# Nanobody swaps against a DUF4926 domain-containing protein

Target, a DUF4926 domain-containing protein from Cyanophyceae: MNETIKLLDVVALTEDLPEVNLYRGQVGTIVEILAGGKAFEVEFCDPSGRTYESLGLQPEQFIVLYFAPVSRAYSSFQVNEPR

Starting nanobody, numbered sequentially along its chain: QVQLVESGGGLVQAGGSLRLSCAASGITVSDYRMAWYRQDPGKQRALVARIRSAEDIRYDDSVKGRFTISRDNAKNTVHLQMNSLKPEDTAVYYCNARDEVSYEMYWGQGTQVTVSS

Predicted starting complex, target first:
């Protein structure tokens, strides 16, 4: 993973969590860094901006989303390699 | 068998207060993430407040400073103190318990809160 996970990052689930009625592809926002950076509180909001769910997730359970075009082929390697 | 039983809802005038209670059986509230959700007609339930410990509490922005979630471990009960109530606080409020490892969840039956202007 070539990214640093930080507060206010927008993320999508990479797995289903049926117990909490969340499914792969649902989008949330990092609102708290937990366990010294090993877990993250993610808030899931509806289109009106209301939080319908919030839970702690491991980095393996989501992917950080990028909306802007990537400007360089090897931008950051501050996190684990390889690509 | 796990049960969560809410009480304390009702009709109150704007500016008033209510105290919701959630009595738990079949679980120990200190082992779970406890929360209050609200349900508006036709919408998904929305998170109002949750507590993992006395030092790990979060509120929806719309209720910060007005609502207080608390836990009474001796009585195995969770509370929501609702002060400075507004008409937009009108909803059915549900108690929720979640095991943060398995994501297993339990829900109460809901209690109606109605705030008149």
């Amino acid at each position: 993973m070539n990214e640093t996970i930080k507060l206010l990052d927008v993320v999508a689930l990479t797995e289903d969590l049926p117990e909490v009625n969340l499914y792969r592809g649902q989008v949330g926002t990092i609102v708290e860094i937990l366990a010294g950076g090993k877990a993250f509180e993610v808030e899931f909001c509806d289109p009106s901006g209301r939080t319908y769910e919030s839970l702690g997730l491991q980095p393996e359970q989501f992917i950080v989303l990028y909306f802007a075009p990537v400007s360089r082929a090897y931008s950051s390697f501050q996190v684990n390699e390889p690509r | 068998q796990v049960q969560l039983v809410e009480s304390g809802g009702g009709l109150v005038q704007a500016g008033g207060s209510l105290r919701l209670s959630c009595a738990a059986s079949g679980i120990t509230v200190s082992d779970y993430r406890m929360a209050w959700y609200r349900q508006d007609p036709g919408k998904q339930r929305a998170l109002v407040a949750r507590i993992r410990s006395a030092e790990d509490i979060r509120y929806d922005d719309s209720v910060k400073g007005r609502f207080t979630i608390s836990r009474d471990n001796a009585k195995n009960t969770v509370h929501l103190q609702m002060n400075s109530l507004k008409p937009e606080d009108t909803a059915v409020y549900y108690c929720n318990a979640r095991d943060e490892v398995s994501y297993e969840m339990y829900w109460g039956q809901g209690t109606q809160v109605t705030v008149s202007s």

Every structure and binding effect here is computed, not measured.

## R33→K and Y103→L

The starting nanobody is our first incumbent, the design to beat. Its R33, in CDR1, forms a salt bridge with target E53 and hydrogen-bonds to the backbone of target S54. Its Y103, in CDR3, rests on target L17 and L55 and hydrogen-bonds to the target's Q61 and G56 backbone. Do R33→K and Y103→L improve recognition?

No, predicted recognition worsens greatly. No reliable bound arrangement emerges, so contacts cannot tell us which swap is responsible.

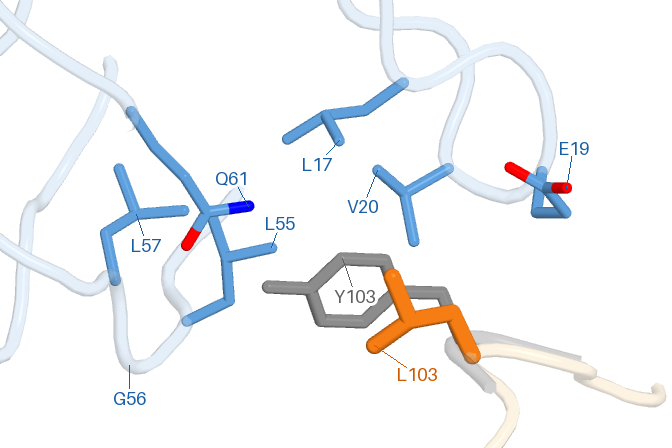
Y103→L, overlaid on the earlier pose near target L17, L55 and Q61, with the old side chain gray, the new one orange and target residues blue. Throughout, dashed lines are the polar contacts of just the one model drawn; the text counts only contacts that most of the models share.

## R58→E

The binder's R58, in CDR2, lies against target V31 and pairs with target E43. Is R58→E a gain, a loss or neutral for binding?

A predicted loss. The binder cannot be placed with confidence, but an acid beside target E43 would plausibly be repelled.

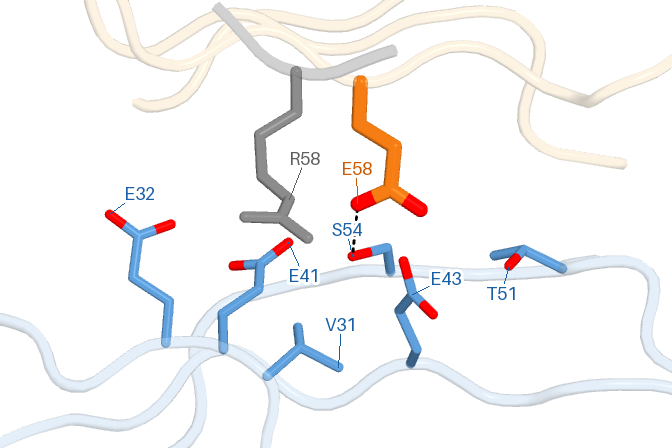
R58→E near target V31, E32 and E43.

## M105→Q

In CDR3, the binder's M105 leans on target V20. We need a binder at least as good as the incumbent: does M105→Q clear that bar?

Yes, it is predicted to surpass it, and becomes the incumbent. Glutamine hydrogen-bonds to the backbone of target E19, while the binder's R98 shifts its packing from target L55 to V20. The amide probably helps by offering a hydrogen-bond donor that methionine lacks.

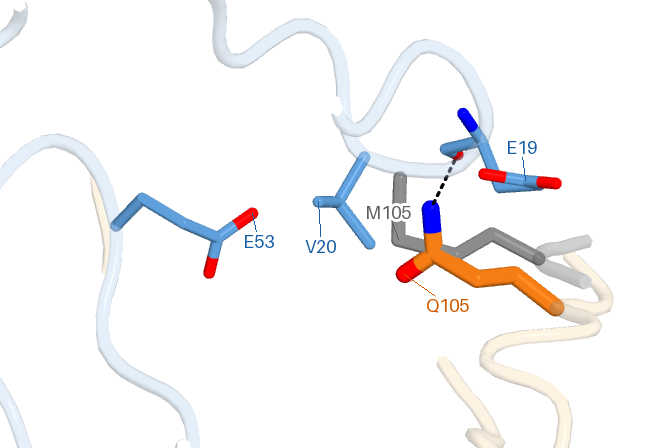
M105→Q near target E19, V20 and E53.

## R98→N

Besides touching target V20, that CDR3 arginine pairs with target E53 and hydrogen-bonds to the target's S54 backbone. With R98→N, does the binder hold on any differently?

Yes, its predicted hold is far weaker. Asparagine only grazes target V20, and a new hydrogen bond from binder E100 to the target's G56 backbone does not compensate. Arginine's reach and charge appear important here.

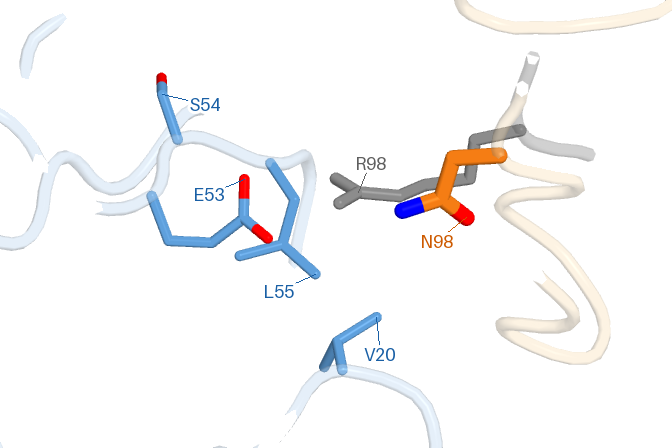
R98→N near target V20, E53 and S54.

## R52→H and Y103→H

The binder's R52, in CDR2, forms a salt bridge with target E41. Its Y103 now lies against target L17, E19 and L55 and hydrogen-bonds to target Q61. Does histidine at both positions improve recognition?

No, modelled recognition worsens. H52 finds no lasting partner, and H103 touches target E19, V20 and L55 without the hydrogen bond. Either lost polar contact could explain the decline.

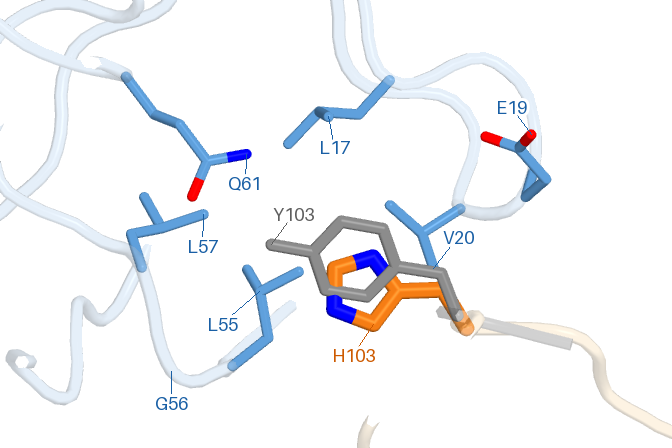
Y103→H near target E19, V20, L55 and Q61.

## D56→L and R98→S

The binder's D56, in CDR2, sits near the similarly charged target E32, while its R98 engages target V20, E53 and S54. Would you call D56→L with R98→S a gain, a loss or neutral?

A large predicted loss. Leucine merely brushes target E32 and L34, and serine makes no stable contact. Elsewhere, binder Y37 releases target E53 and binder Q105 loses its bond to target E19, although binder A46 and R50 gain contacts. Removing R98 is a likely cause, given R98→N, but leucine may contribute.

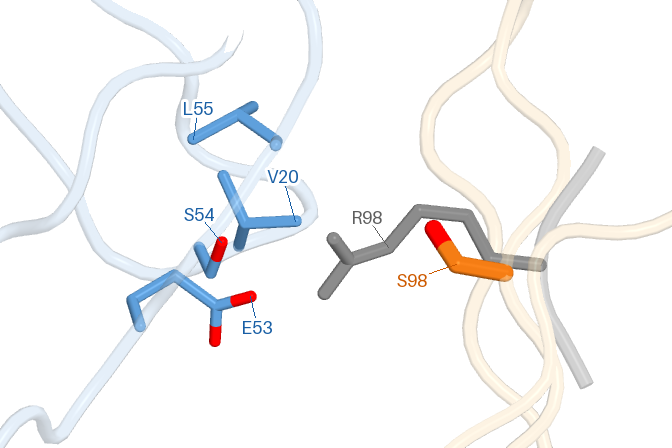
R98→S near target V20, E53 and S54.

## R58→I and Q105→R

The binder's R58 contacts target V31 and E43, and its Q105 bonds to the target's E19 backbone. Is a design with R58→I and Q105→R at least as good as the incumbent?

No, it is predicted to fall far short. Its placement on the target is too uncertain to explain why.

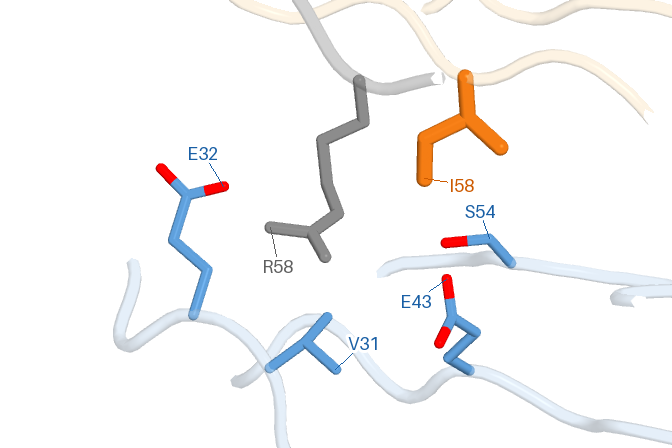
R58→I near target V31, E32 and E43.

## R58→N

Now the binder's R58, with its packing against target V31 and salt bridge to target E43, alone becomes asparagine. Does the hold change?

Not really: the predicted hold is about the same, and the incumbent stays. Asparagine hardly reaches target E43, so the salt bridge seems dispensable. That suggests R58→E suffers more from adding a negative charge than from losing a positive one.

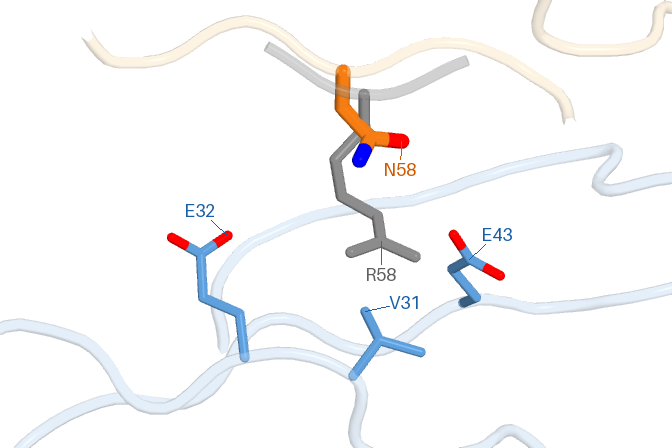
R58→N near target V31, E32 and E43.

## D56→S and V101→A

The binder's D56 still faces the acidic target E32, while its V101, in CDR3, has no regular partner. Do D56→S and V101→A improve recognition?

Yes, predicted recognition improves, and both swaps are carried forward. Serine hydrogen-bonds to target E32, while alanine remains unengaged. Binder R52 gains packing against target L34, and binder Y37 loses its packing against target E53. Trading repulsion for a hydrogen bond is an attractive explanation, though this design cannot separate the swaps.

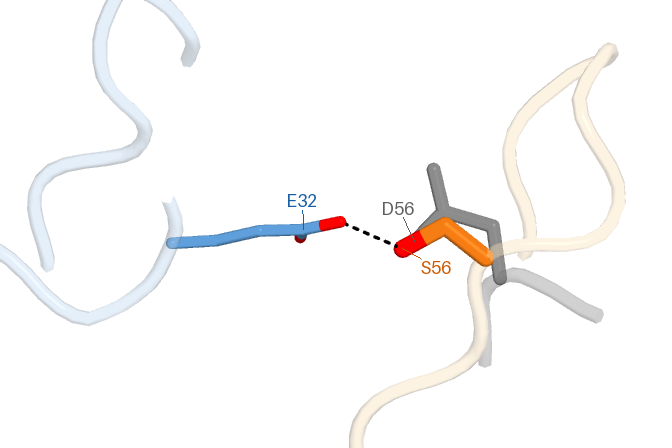
D56→S beside target E32.

## S53→V and E55→G

Neither S53 nor E55, in the binder's CDR2, touches the target consistently. Are S53→V and E55→G together a gain, a loss or neutral?

A predicted gain, and this design becomes the incumbent. Neither new residue makes lasting contact, so contacts do not explain it. Removing an acid near an acidic target, or altering the loop's flexibility, might help.

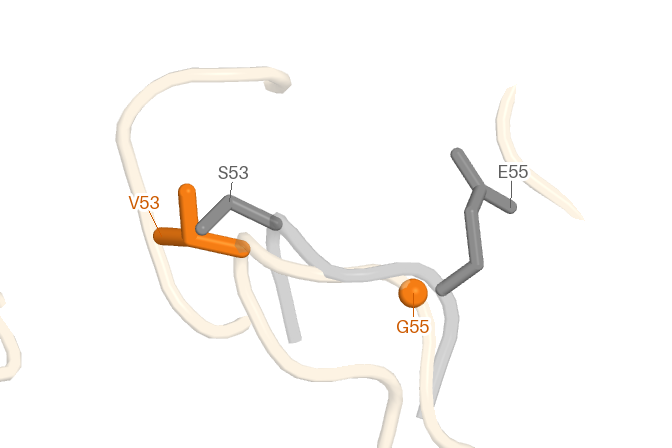
S53→V and E55→G, with no target residue close enough to draw.

## Y103→M and Q105→R

In this incumbent, Y103 rests on target L17 and L55 and bonds to the target's G56 backbone, while Q105 bonds to the target's E19 backbone. Does Y103→M with Q105→R at least match it?

No, predicted binding falls far short. Arginine keeps the bond to target E19, while methionine touches target E19 and L55 but misses L17 and G56. That casts suspicion on losing tyrosine, without clearing the arginine.

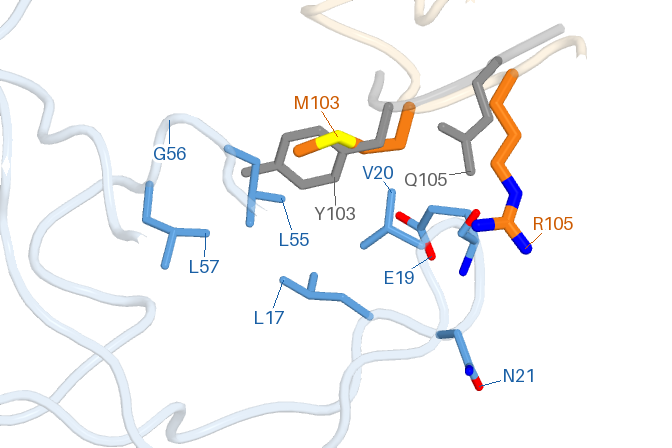
Y103→M and Q105→R near target L17, E19, L55 and G56.

## R52→K and Y103→L

The binder's R52 lies against target L34 and pairs with target E41, and its Y103 engages target L17, L55 and G56. With R52→K and Y103→L, does the binder hold on differently?

Yes, its modelled hold weakens. Lysine keeps the salt bridge but leaves target L34. Leucine meets target E19, V20 and L55, but its side chain cannot hydrogen-bond. Preserving charge at one site and hydrophobicity at the other is apparently insufficient.

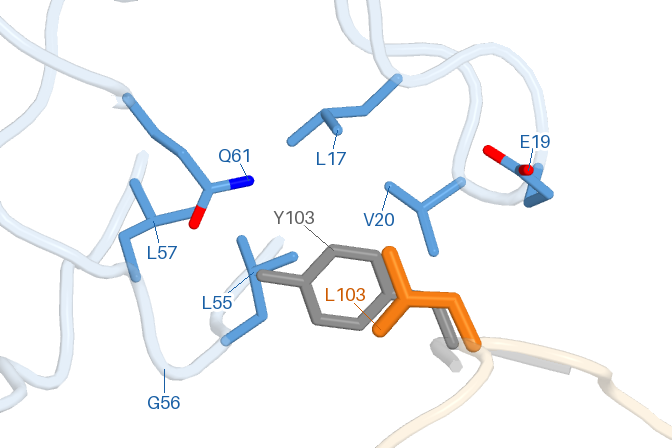
Y103→L near target L17, E19, V20 and L55.

## S102→T

The binder's S102, in CDR3, only skims target E19. Does S102→T improve recognition?

No, predicted recognition is essentially unaffected, and serine stays. Threonine skims the same residue, so its extra methyl group probably has little to press against.

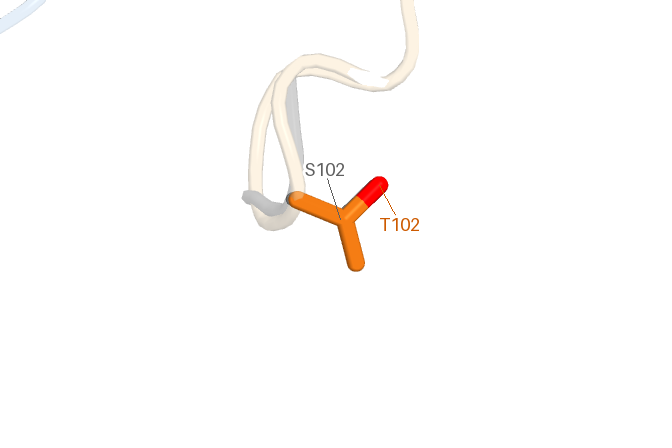
S102→T, with no target residue close enough to draw.

## R52→N and R58→T

The binder's R52 engages target L34 and E41, and its R58 engages target V31 and E43. Should we label R52→N with R58→T a gain, a loss or neutral?

A large computed loss. The salt bridges disappear, leaving asparagine grazing target L34 and threonine grazing target E32. Since R58→N is tolerated, position 52 is the likelier cause, although threonine need not behave like asparagine.

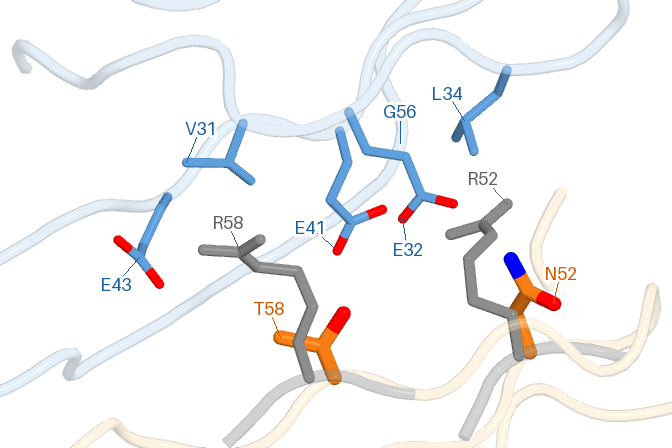
R52→N and R58→T near target E32, L34, E41 and E43.

## R52→K and R58→Y

Take those same binder arginines, paired with target E41 and E43, and make R52→K and R58→Y. Does this design clear the incumbent's bar?

No, it is predicted to miss by a wide margin. Lysine retains target E41 but loses L34, while tyrosine lies against target E43 and hydrogen-bonds to target T51. The lost packing or the bulky ring may cost more than these new contacts return.

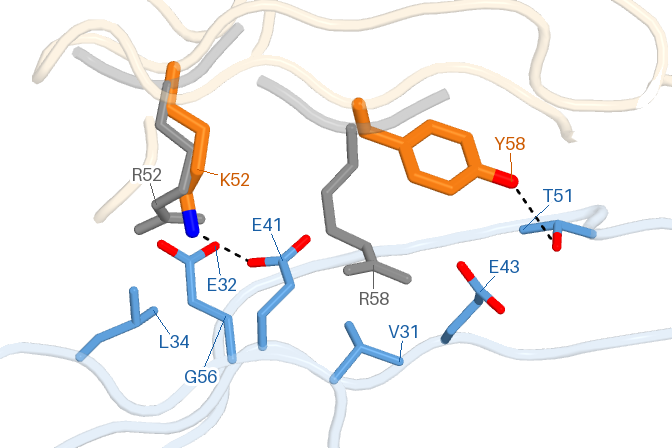
R52→K and R58→Y near target L34, E41, E43 and T51.

## R50→K and Y103→W

The binder's R50, in CDR2, forms salt bridges with target E32 and E41. Its Y103 touches target L17 and L55 and bonds to the target's G56 backbone. Do R50→K and Y103→W change the hold?

Yes, the predicted hold weakens sharply. Lysine keeps target E41 and touches target S54, but gives up E32. Tryptophan covers target L17, V20, L55 and L57 without the backbone bond. Binder R98 leaves target V20, and binder D60 bonds to the target's T51 backbone. Broader packing seemingly cannot offset what this pair loses.

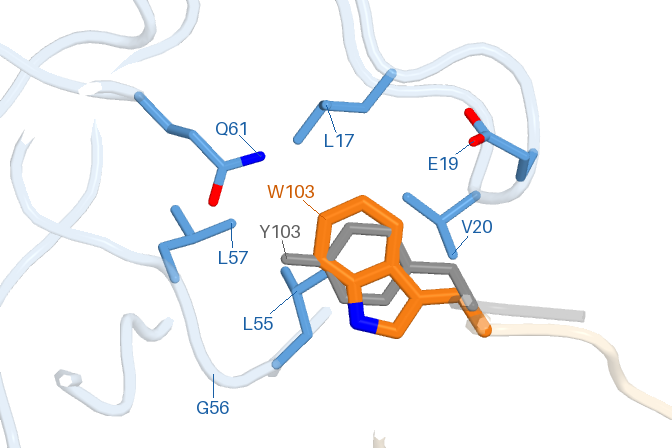
Y103→W near target L17, V20, L55 and L57.

## Y103→K

Here only the binder's Y103 changes, at its site against target L17, L55 and G56. Does Y103→K improve recognition?

No, predicted recognition is far worse. Lysine lies along target E19 and L55 but loses L17 and G56, while binder D60 again bonds to the target's T51 backbone. This swap isolates position 103, and suggests that tyrosine's ring and hydrogen bonding suit the leucine patch much better than a flexible, charged chain.

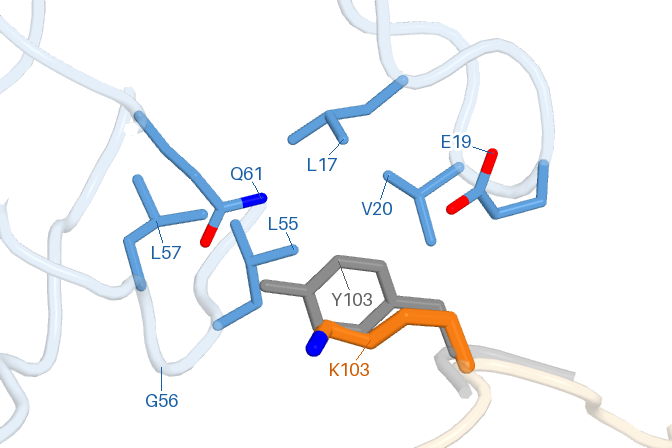
Y103→K near target L17, E19, L55 and G56.

## S56→L

The binder's S56 hydrogen-bonds to target E32. Is S56→L a gain, a loss or neutral?

A predicted loss, so serine stays. Leucine makes only glancing contact with target E32 and L34. A small hydroxyl probably suits the neighbouring carboxylate better than a hydrocarbon does.

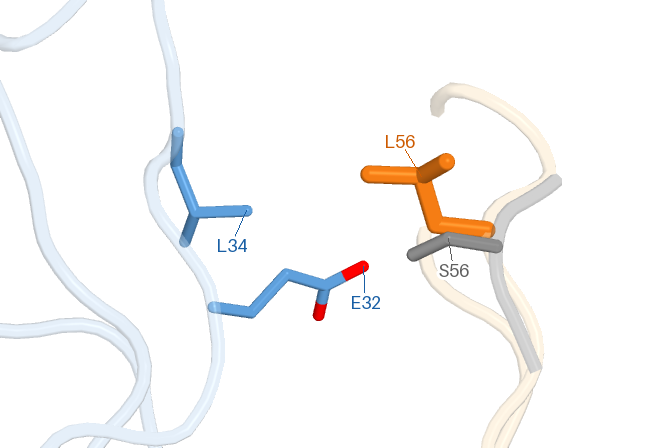
S56→L near target E32 and L34.

## What this target wants

The best design carries S53→V, E55→G, D56→S, V101→A and M105→Q. It is predicted to bind far better than the start, with a confidently modelled interface.

Its sequence: QVQLVESGGGLVQAGGSLRLSCAASGITVSDYRMAWYRQDPGKQRALVARIRVAGSIRYDDSVKGRFTISRDNAKNTVHLQMNSLKPEDTAVYYCNARDEASYEQYWGQGTQVTVSS

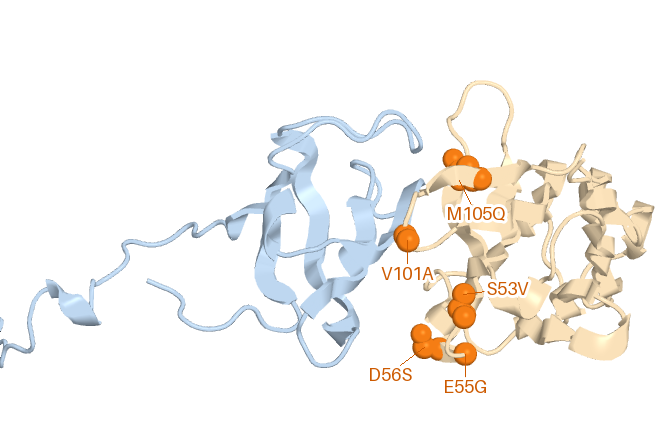
The final complex, with the target pale blue, the binder pale orange and side chains that differ from the start as orange spheres.

The predictions favor arginines facing the target's glutamates. The clearest case is binder R98, reaching target E53 and the S54 backbone. Binder R33, R50 and R52 also look worth keeping, though each is changed only alongside another swap. The framework adds untested contacts, including binder D40 with target R50 and binder L47 with target T51.

At binder position 103, the predictions favor tyrosine against target L17 and L55, and every design replacing it fares worse. They also favor neutral hydrogen-bond donors: serine at binder position 56 for target E32, and glutamine at 105 for the target's E19 backbone. Binder V53 and G55 help as a pair, for reasons the contacts leave open, and position 58 accepts arginine or asparagine.

The predicted choices to avoid are an acid at binder position 58, leucine at 56, a short side chain at 98, and assuming that lysine can stand in for an interface arginine.